# Side-chain edits at the interface of an antibody Fv and acylphosphatase

The target is an acylphosphatase from unclassified Bacteroidota: MNSVSRVRIVITGNAQRVGFRHRAFQAAVALGITGKAMYVDQSLVIEAEGNDSDLGMFISWCHKGPAGSVIDNIEVVAIEKLHSKSFDIVSGVLAAKPLVTINV

The starting Fv, with its heavy (HC) and light (LC) chains each numbered sequentially, is: VH: EVQLQQSGPDLVKPGASVKISCKTSGYTYTNNEIHWVKQSHGKSLEWIGGIYLQTGKTSYNQKFKDKATMTVDKSSSTGYMELRSLTSEDSAVYYCTRYGIDDDSFTATTYWGQGTLVTVSS VL: DIQMTQTTSSLSASLGDRVTITCSASQGILKSLNWYQQKPDGTVKLLIYYANSLGSGVPSRFSGSGSGTDYSLTISNLEPEDIATYYCQQYLSRPWTFGGGTKLEIK

Folding the sequences together gives this model.
């Protein structure tokens, strides 16, 4: 019953400069979730891959966030699995391009 | 022991405002957000929004952003929700609630106030 | 918004029965689902979180199951204190949304 899924989680609010990527990495490792976390403009974007139960726990954690964070919105979209082997933190803050939205 | 104690019931007239309080104590999780939930007579529960005790920052369900205003008093650990321009559709029980998740075990729980009945009549 | 539907609004059962309450979501929610019990006096308690994890102090006769869009709450050996209304709630995305509730009564 534990199917594997991959999701893109887009978090808006004060998610930068509060260690959100690092805390997300710690949570993902604890839950056996793979993927990546990155800042894109004003958003924290997380791709998370794992079984549905672990993803549910991870998403629950995202709604709490680390100390100092403020969550305005969380949107979760199913995306194609990549069979990631680790959870990576993408350094820096990426700029969203006007003609390109976030893809797989 | 986590406790959420809400103010007592209110009977109010259409067009008026009401302010509901939620005094919190005993909460030890890092998330300091108080959430508000509406329950219309015999109907579903609706999430109104949340407010951070430490910063006063808010997030609202868009459905309620023109109806409800959430505030906090950090010194008393009390949240408030004011409902304005009351109509009969605002008659409901309103709950405050807090969400807790353990950072290590990911065990989750919620804590609920006793509810506050608001009756809009005339 | 994700719509949560409990098609059964009221259910009657006898003491000792096994009762199943269902809940469906308008899209897959990755087991991001809570079940709440609301007693007749208005008291609300978390029963199940993460679709199938038992809340603190909740008797083992309560259990949750499901995946994707379809979820259920099961109460085995129904007891008098189980008279309540049961709500599902998704927390995948904001705004968080609830099912319409299923009121459980004893015959």
């Amino acid at each position: 019953m534990n199917s594997v899924s991959r999701v893109r989680i887009v978090i808006t609010g004060n998610a930068q400069r509060v260690g959100f990527r690092h805390r997300a990495f710690q949570a993902a490792v604890a839950l056996g979730i793979t993927g990546k976390a990155m800042y894109v403009d004003q958003s924290l974007v997380i791709e998370a891959e794992g079984n549905d139960s672990d993803l549910g726990m991870f998403i629950s954690w995202c709604h709490k966030g680390p100390a100092g964070s403020v969550i305005d919105n969380i949107e979760v979209v199913a995306i194609e699995k990549l069979h990631s082997k680790s959870f990576d933190i993408v350094s820096g803050v990426l700029a969203a391009k006007p003609l390109v939205t976030i893809n797989v | 022991e986590v406790q959420l104690q809400q103010s007592g019931p209110d009977l109010v007239k259409p067009g008026a405002s009401v302010k509901i309080s939620c005094k919190t104590s005993g909460y030890t999780y890092t998330n300091n957000e108080i959430h508000w939930v509406k329950q219309s007579h015999g109907k579903s529960l609706e999430w109104i929004g949340g407010i951070y005790l430490q910063t006063g920052k808010t997030s609202y369900n868009q459905k309620f952003k023109d109806k409800a205003t959430m505030t906090v008093d950090k010194s008393s650990s009390t949240g408030y929700m004011e409902l304005r321009s009351l109509t009969s559709e605002d008659s409901a029980v309103y709950y405050c609630t807090r969400y807790g998740i353990d950072d290590d075990s990911f065990t989750a729980t919620t804590y609920w106030g006793q509810g506050t009945l608001v009756t809009v009549s005339s | 918004d994700i719509q949560m539907t409990q098609t059964t609004s009221s259910l009657s059962a006898s003491l000792g029965d096994r009762v199943t309450i269902t809940c469906s979501a308008s899209q897959g929610i990755l087991k991001s689902l809570n079940w709440y019990q609301q007693k007749p006096d208005g008291t609300v308690k978390l029963l199940i979180y993460y679709a199938n994890s038992l809340g603190s102090g909740v008797p083992s006769r309560f259990s949750g199951s499901g995946s994707g869009t379809d979820y259920s709450l099961t109460i085995s050996n129904l007891e008098p204190e189980d008279i309540a209304t049961y709500y599902c709630q998704q927390y995948l995305s904001r705004p968080w949304t609830f099912g319409g509730g299923t009121k459980l009564e004893i015959k």

All structures and binding effects described here are computed predictions, not measurements.

## The surface around target H63 and K64

Step 1 combines HC Y52Q + HC S59R + LC R94G. HC Y52 rests on target V70 and hydrogen-bonds to the I71 backbone, HC S59 meets target D72, and LC R94 bonds to target H63, I71 and I74. These changes sharply decrease the binder's predicted affinity, and the starting Fv remains the working design. No reliable pose emerges. Losing the tyrosine and arginine plausibly loosens the hold on the target backbone, although their effects cannot be separated.

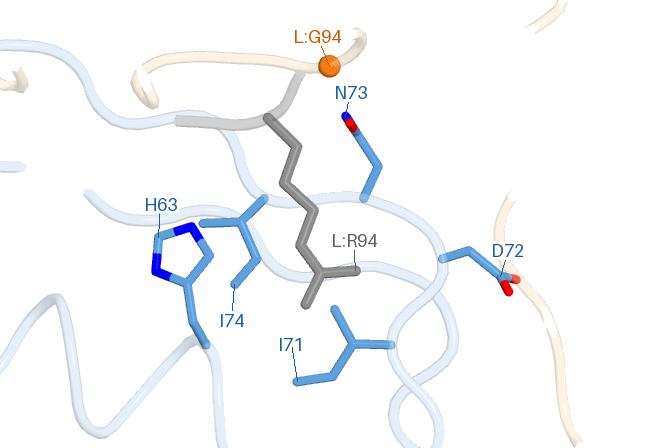
LC R94G is shown beside target H63 and I71 to I74, with the old side chain gray, the new one orange and target residues blue. Throughout, dashed lines are the polar contacts of just the one model drawn; a bond that most other predictions lack is treated as absent in the text.

Step 2 introduces HC I101F + LC S93I + LC W96Y. HC I101 sits among target S60, W61 and K64, LC S93 bonds to the target V76 backbone, and LC W96 lies against and bonds to target H63. Bearing these substitutions, the binder is predicted to bind far less strongly. Its placement is uncertain, so crowding of the target helix by phenylalanine is only a possibility.

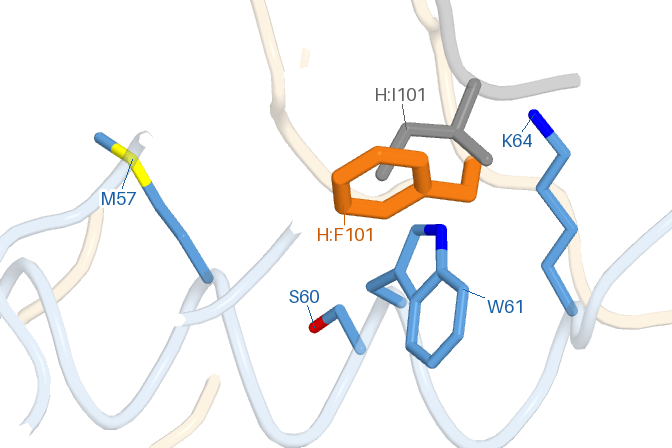
HC I101F appears with target M57, S60, W61 and K64.

Step 3 makes HC Y99I + HC I101F + LC Y91F + LC S93P. Besides revisiting HC I101 and LC S93, it alters HC Y99, which grazes target S60 and K64, and LC Y91, which contacts target G56, S60 and H63. With these edits, modelled binding weakens greatly, again without a dependable pose. HC I101F is common to both this loss and the last, but is never tested alone.

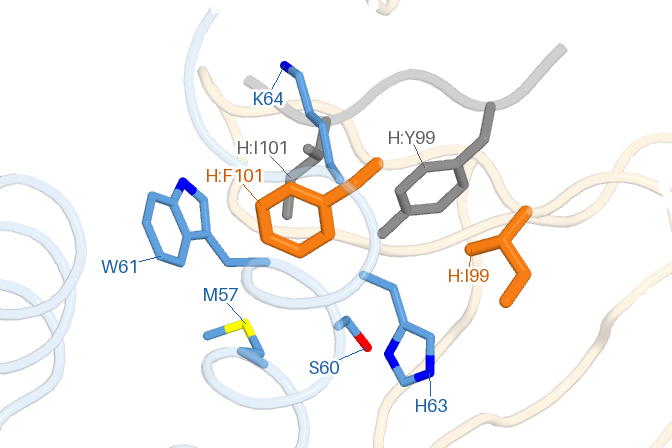
HC I101F + HC Y99I is shown against target S60, W61, H63 and K64.

## The flanks at target V70 and S53

Step 4 pairs HC K57R + LC K31M. The HC lysine lies against target V70, while the LC lysine touches and hydrogen-bonds to target S53. The computed verdict is that the pair stabilizes binding, and it enters the working design. HC R57 keeps the V70 contact and adds a salt bridge to target D72, whereas LC M31 touches S53 without the bond. The broad guanidinium group may reach the carboxylate more readily than lysine does, though methionine could also contribute.

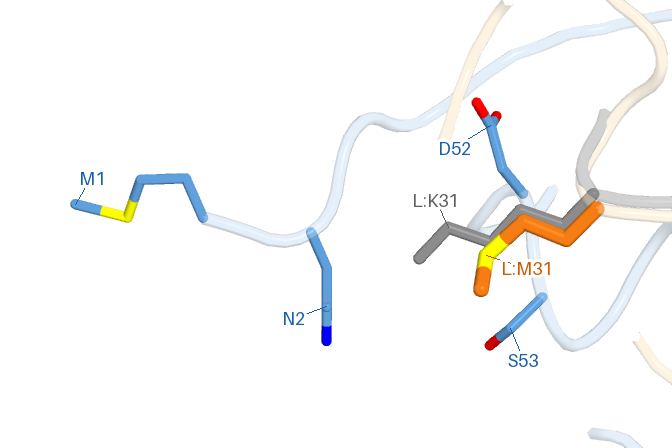
LC K31M is shown near target D52 and S53.

Step 5 applies HC Y52E + HC T55G. HC Y52 now covers target S69 and V70 and bonds to the I71 backbone, while HC T55 brushes V70. With these edits in place, the binder underperforms the working design in predicted binding. Neither new residue holds a steady contact, and the bonds from HC D103 to target W61 and from LC Y91 to target G56 disappear. A charged glutamate is probably a poor substitute for a ring lying on valine.

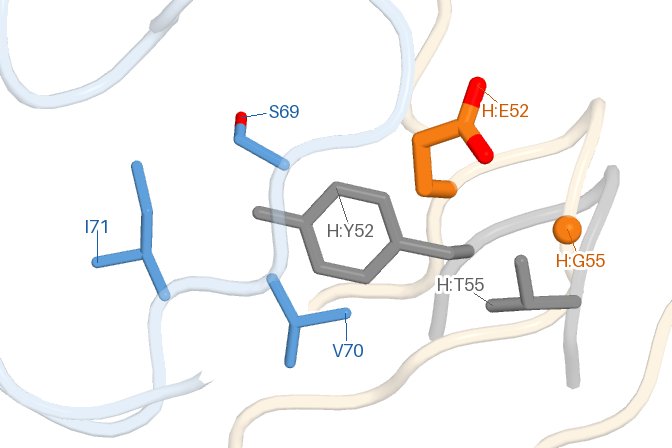
HC Y52E + HC T55G appears beside target S69, V70 and I71.

## The strand at target I71 and the patch at W61

Step 6 tests HC Y52N + HC F106V + LC R94F. HC Y52 and LC R94 both bond to the target I71 backbone, and HC F106 covers the nonpolar patch of target A27, A30, L31 and W61. This variant should bind much less tightly than the working design. No trustworthy pose is available, but valine presumably covers less of the patch, and a phenylalanine side chain cannot donate arginine's hydrogen bonds.

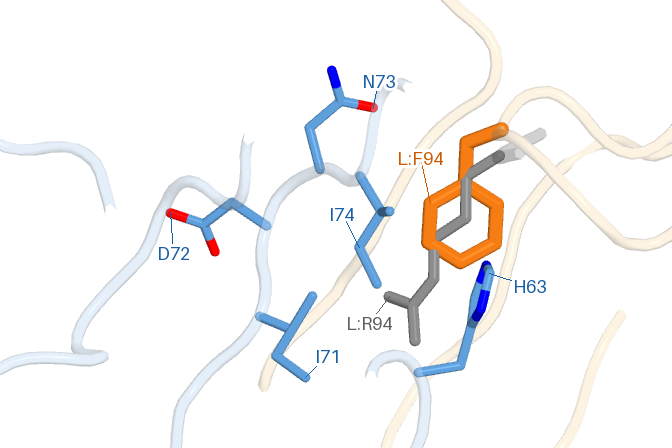
LC R94F is drawn with target H63 and I71 to I74.

Step 7 comprises HC N31S + HC R57Y + LC S93P + LC R94Y. HC N31 bonds to the target K64 backbone, HC R57 pairs with target D72, LC S93 skims the area around target V76, and LC R94 holds target H63 and I71. The changes greatly decrease predicted affinity and leave the pose unresolved. Removing both arginines may sacrifice polar interactions that tyrosines cannot reproduce.

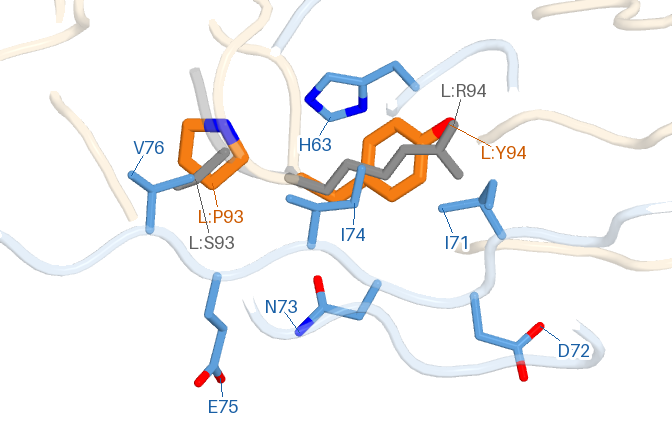
LC R94Y + LC S93P, laid onto the earlier design's pose, is shown with target H63 and I71 to V76.

Step 8 makes HC R57K + HC Y99Q. The arginine contacts target V70 and D72, and the tyrosine now lies against target H63 and K64, bonding to the H63 backbone. Bearing these substitutions, the binder is expected to bind far less strongly. HC K57 loses the salt bridge and HC Q99 finds no stable partner. HC T55 settles on V70, but LC L30 leaves target D52 and L55, and LC Y91 loses its bond to target G56. Because the loss exceeds the gain of step 4, removing the tyrosine probably contributes.

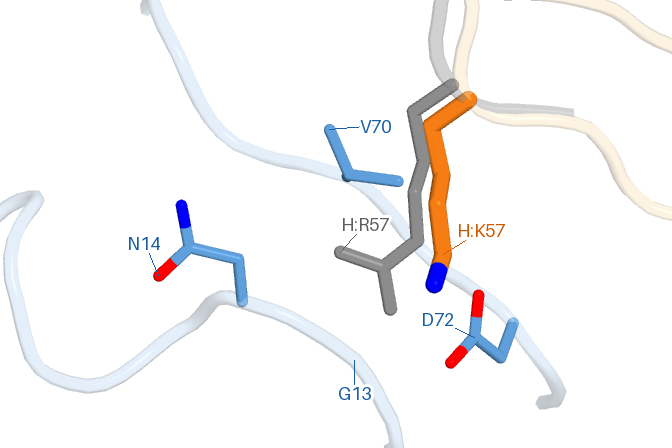
HC R57K is shown with target G13, N14, V70 and D72.

Step 9 introduces HC Y52F + HC F106L + LC S93F. The old residues respectively bond to target I71, cover the target W61 patch and lightly touch target V76. With these edits, predicted binding weakens severely. Without a credible pose, the missing hydroxyl, the smaller side chain at the patch and the added LC bulk all remain possible causes.

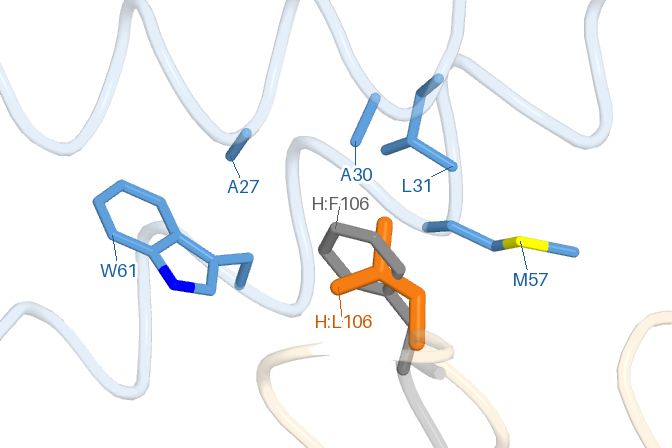
HC F106L appears among target A27, A30, L31, M57 and W61.

Step 10 pairs HC Y52W + HC T58L. The tyrosine spans target S69 to I71, while the threonine only just reaches target D72. The pair is computed to be destabilizing for binding. HC W52 merely grazes target H63 and K64, HC L58 makes no lasting contact, and HC D103 loses its bond to target W61. The larger indole may not fit where tyrosine does, suggesting that aromatic character alone is insufficient.

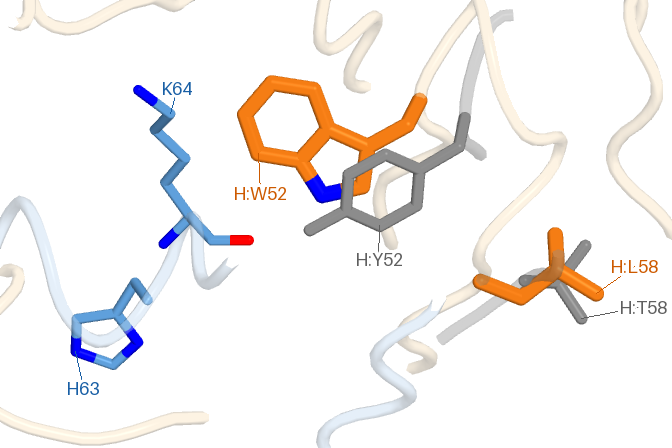
HC Y52W + HC T58L is shown near target H63 and K64, with the old binder laid onto the new pose.

## The helix around target G56 and S60

Step 11 combines HC I101L + LC S32T + LC Y91F. HC I101 rests on target S60 and K64, LC S32 scarcely meets target G56, and LC Y91 touches target S60 and bonds to G56 and H63. With these edits in place, the binder outperforms the working design in predicted binding and replaces it.

HC L101 lies against target W61 and K64, bonding to the latter through its backbone, and LC T32 meets target G56 and I59. LC F91 retains only its backbone bond to H63, and the HC D103 bond to W61 is lost. A closer fit of leucine and the threonine methyl group to the helix may outweigh these losses, though no edit is isolated.

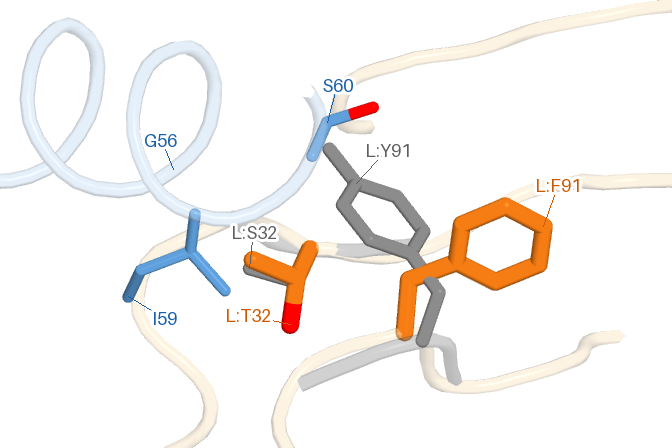
LC Y91F + LC S32T is drawn beside target G56, I59 and S60.

Step 12 applies HC T30S + HC N31Y + LC Y50F. HC T30 brushes target A67, HC N31 bonds to target S69 and the K64 and P66 backbones, and LC Y50 covers target M57 and S60. The variant is predicted to bind less tightly than the working design. HC S30 grazes K64 and LC F50 extends its packing to target G56, but HC Y31 has no steady contact. Loss of the compact amide's hydrogen bonds seems the likeliest cost.

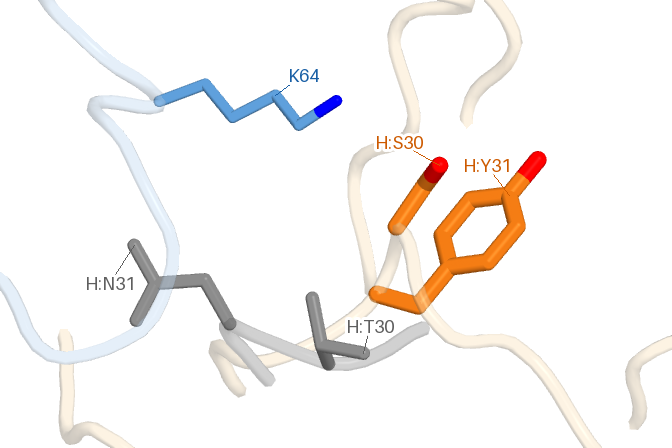
HC N31Y + HC T30S appears near target K64, with the old binder laid onto the new pose.

Step 13 makes LC Y50D + LC R94P. The tyrosine lies on target M57 and S60, while the arginine bonds to target H63 and I71 and, backbone to backbone, to I74. The change steeply decreases predicted affinity, and no pose can be trusted. Proline lacks both the guanidinium and a backbone NH, and aspartate may be ill suited to the nonpolar methionine.

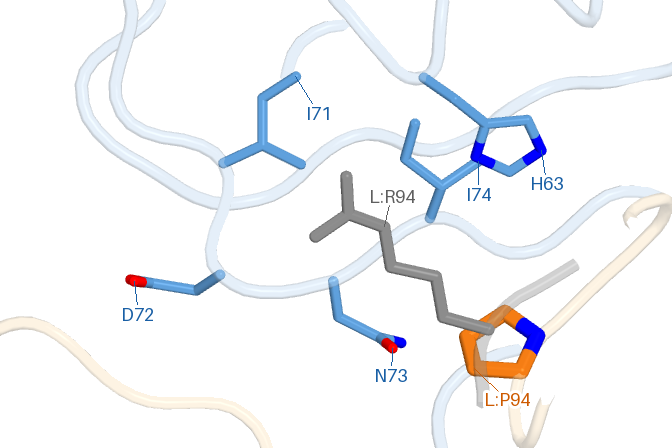
LC R94P is shown with target H63 and I71 to I74.

## Target V76 and the surface around M57

Step 14 tests HC F106R + LC L92V + LC S93V + LC W96L. HC F106 covers the target W61 patch, LC L92 and S93 contact target V76, and LC L92 and W96 bond to target H63. Bearing these substitutions, the binder is modelled to bind less strongly. HC R106 touches target L31 and M57 and bonds to the A30 backbone, but leaves A27 and W61. LC V92 and V93 meet target I59 and V76 respectively, while LC L96 disengages. Losing two aromatic contacts probably costs more than the new packing returns.

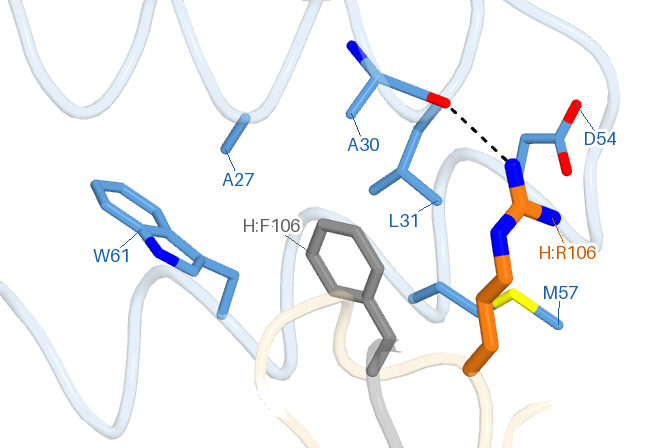
HC F106R is shown among target A27, A30, L31, M57 and W61.

Step 15 introduces HC T55S + LC T32S + LC Y50K + LC S93L. HC T55 skims target V70, LC T32 meets target G56 and I59, LC Y50 covers target M57 and S60, and LC S93 bonds to the target V76 backbone. With these edits, predicted binding improves, and all are kept.

LC L93 now rests on V76 and LC K50 on M57, while both new serines make little or no contact. The pose also shifts. HC Y52 moves from target S69 and V70 to K64, HC R57 gains bonds to the target H63 and K64 backbones, and HC N31 loses its K64 bond. Nonpolar packing by leucine and the repositioned arginine may both help, but the shift prevents assigning credit.

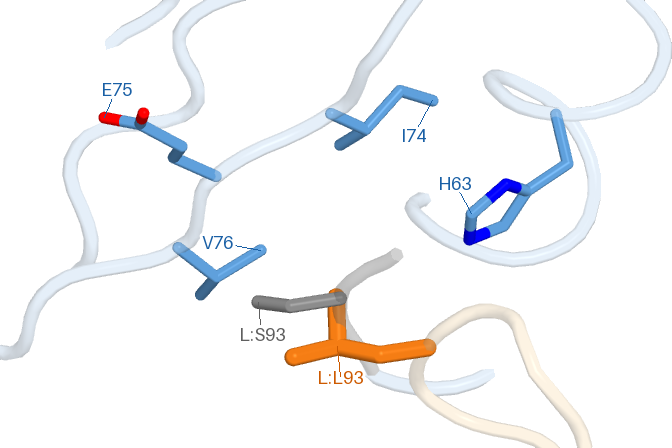
LC S93L appears beside target H63, I74, E75 and V76.

## The interface as a whole

The best design, from step 15, is predicted to bind far better than the start and has a confidently modelled interface. It carries HC T55S + HC K57R + HC I101L + LC K31M + LC Y50K + LC Y91F + LC S93L.

Its sequence is: VH: EVQLQQSGPDLVKPGASVKISCKTSGYTYTNNEIHWVKQSHGKSLEWIGGIYLQSGRTSYNQKFKDKATMTVDKSSSTGYMELRSLTSEDSAVYYCTRYGLDDDSFTATTYWGQGTLVTVSS VL: DIQMTQTTSSLSASLGDRVTITCSASQGILMSLNWYQQKPDGTVKLLIYKANSLGSGVPSRFSGSGSGTDYSLTISNLEPEDIATYYCQQFLLRPWTFGGGTKLEIK

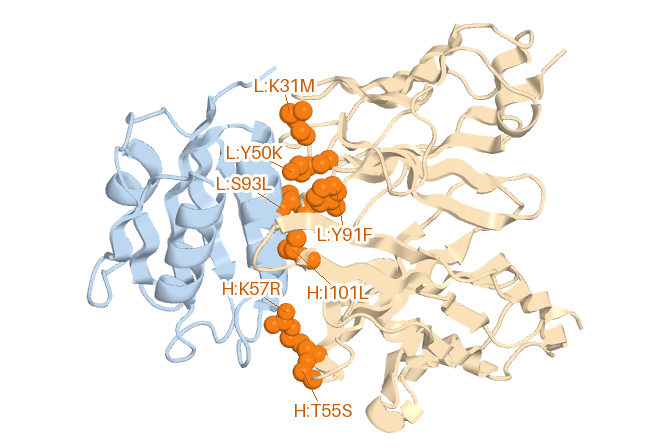
The final complex is shown with the target pale blue, the binder pale orange and side chains that differ from the start as orange spheres.

The predictions favor nonpolar coverage of the target's helices and neighboring strand: an aromatic HC F106 on target A27, A30, L31 and W61, an aliphatic HC L101 on target S60 and W61, and LC L92 and L93 on target I59 and V76. LC L30, M31 and K50 extend this coverage along target D52 to M57. They also favor polar anchors, with HC D103 pairing with target R23 and K64, and HC R57 donating hydrogen bonds to the target backbone.

They favor keeping HC N31, Y52 and Y99 and LC R94 and W96 around target H63 and K64. Every variant that replaces one of these or HC F106, or puts phenylalanine at HC 101, loses predicted affinity, and the loss is always large when LC R94 is replaced. Such edits are the ones to avoid, with the caution that each is seen only in combination with others.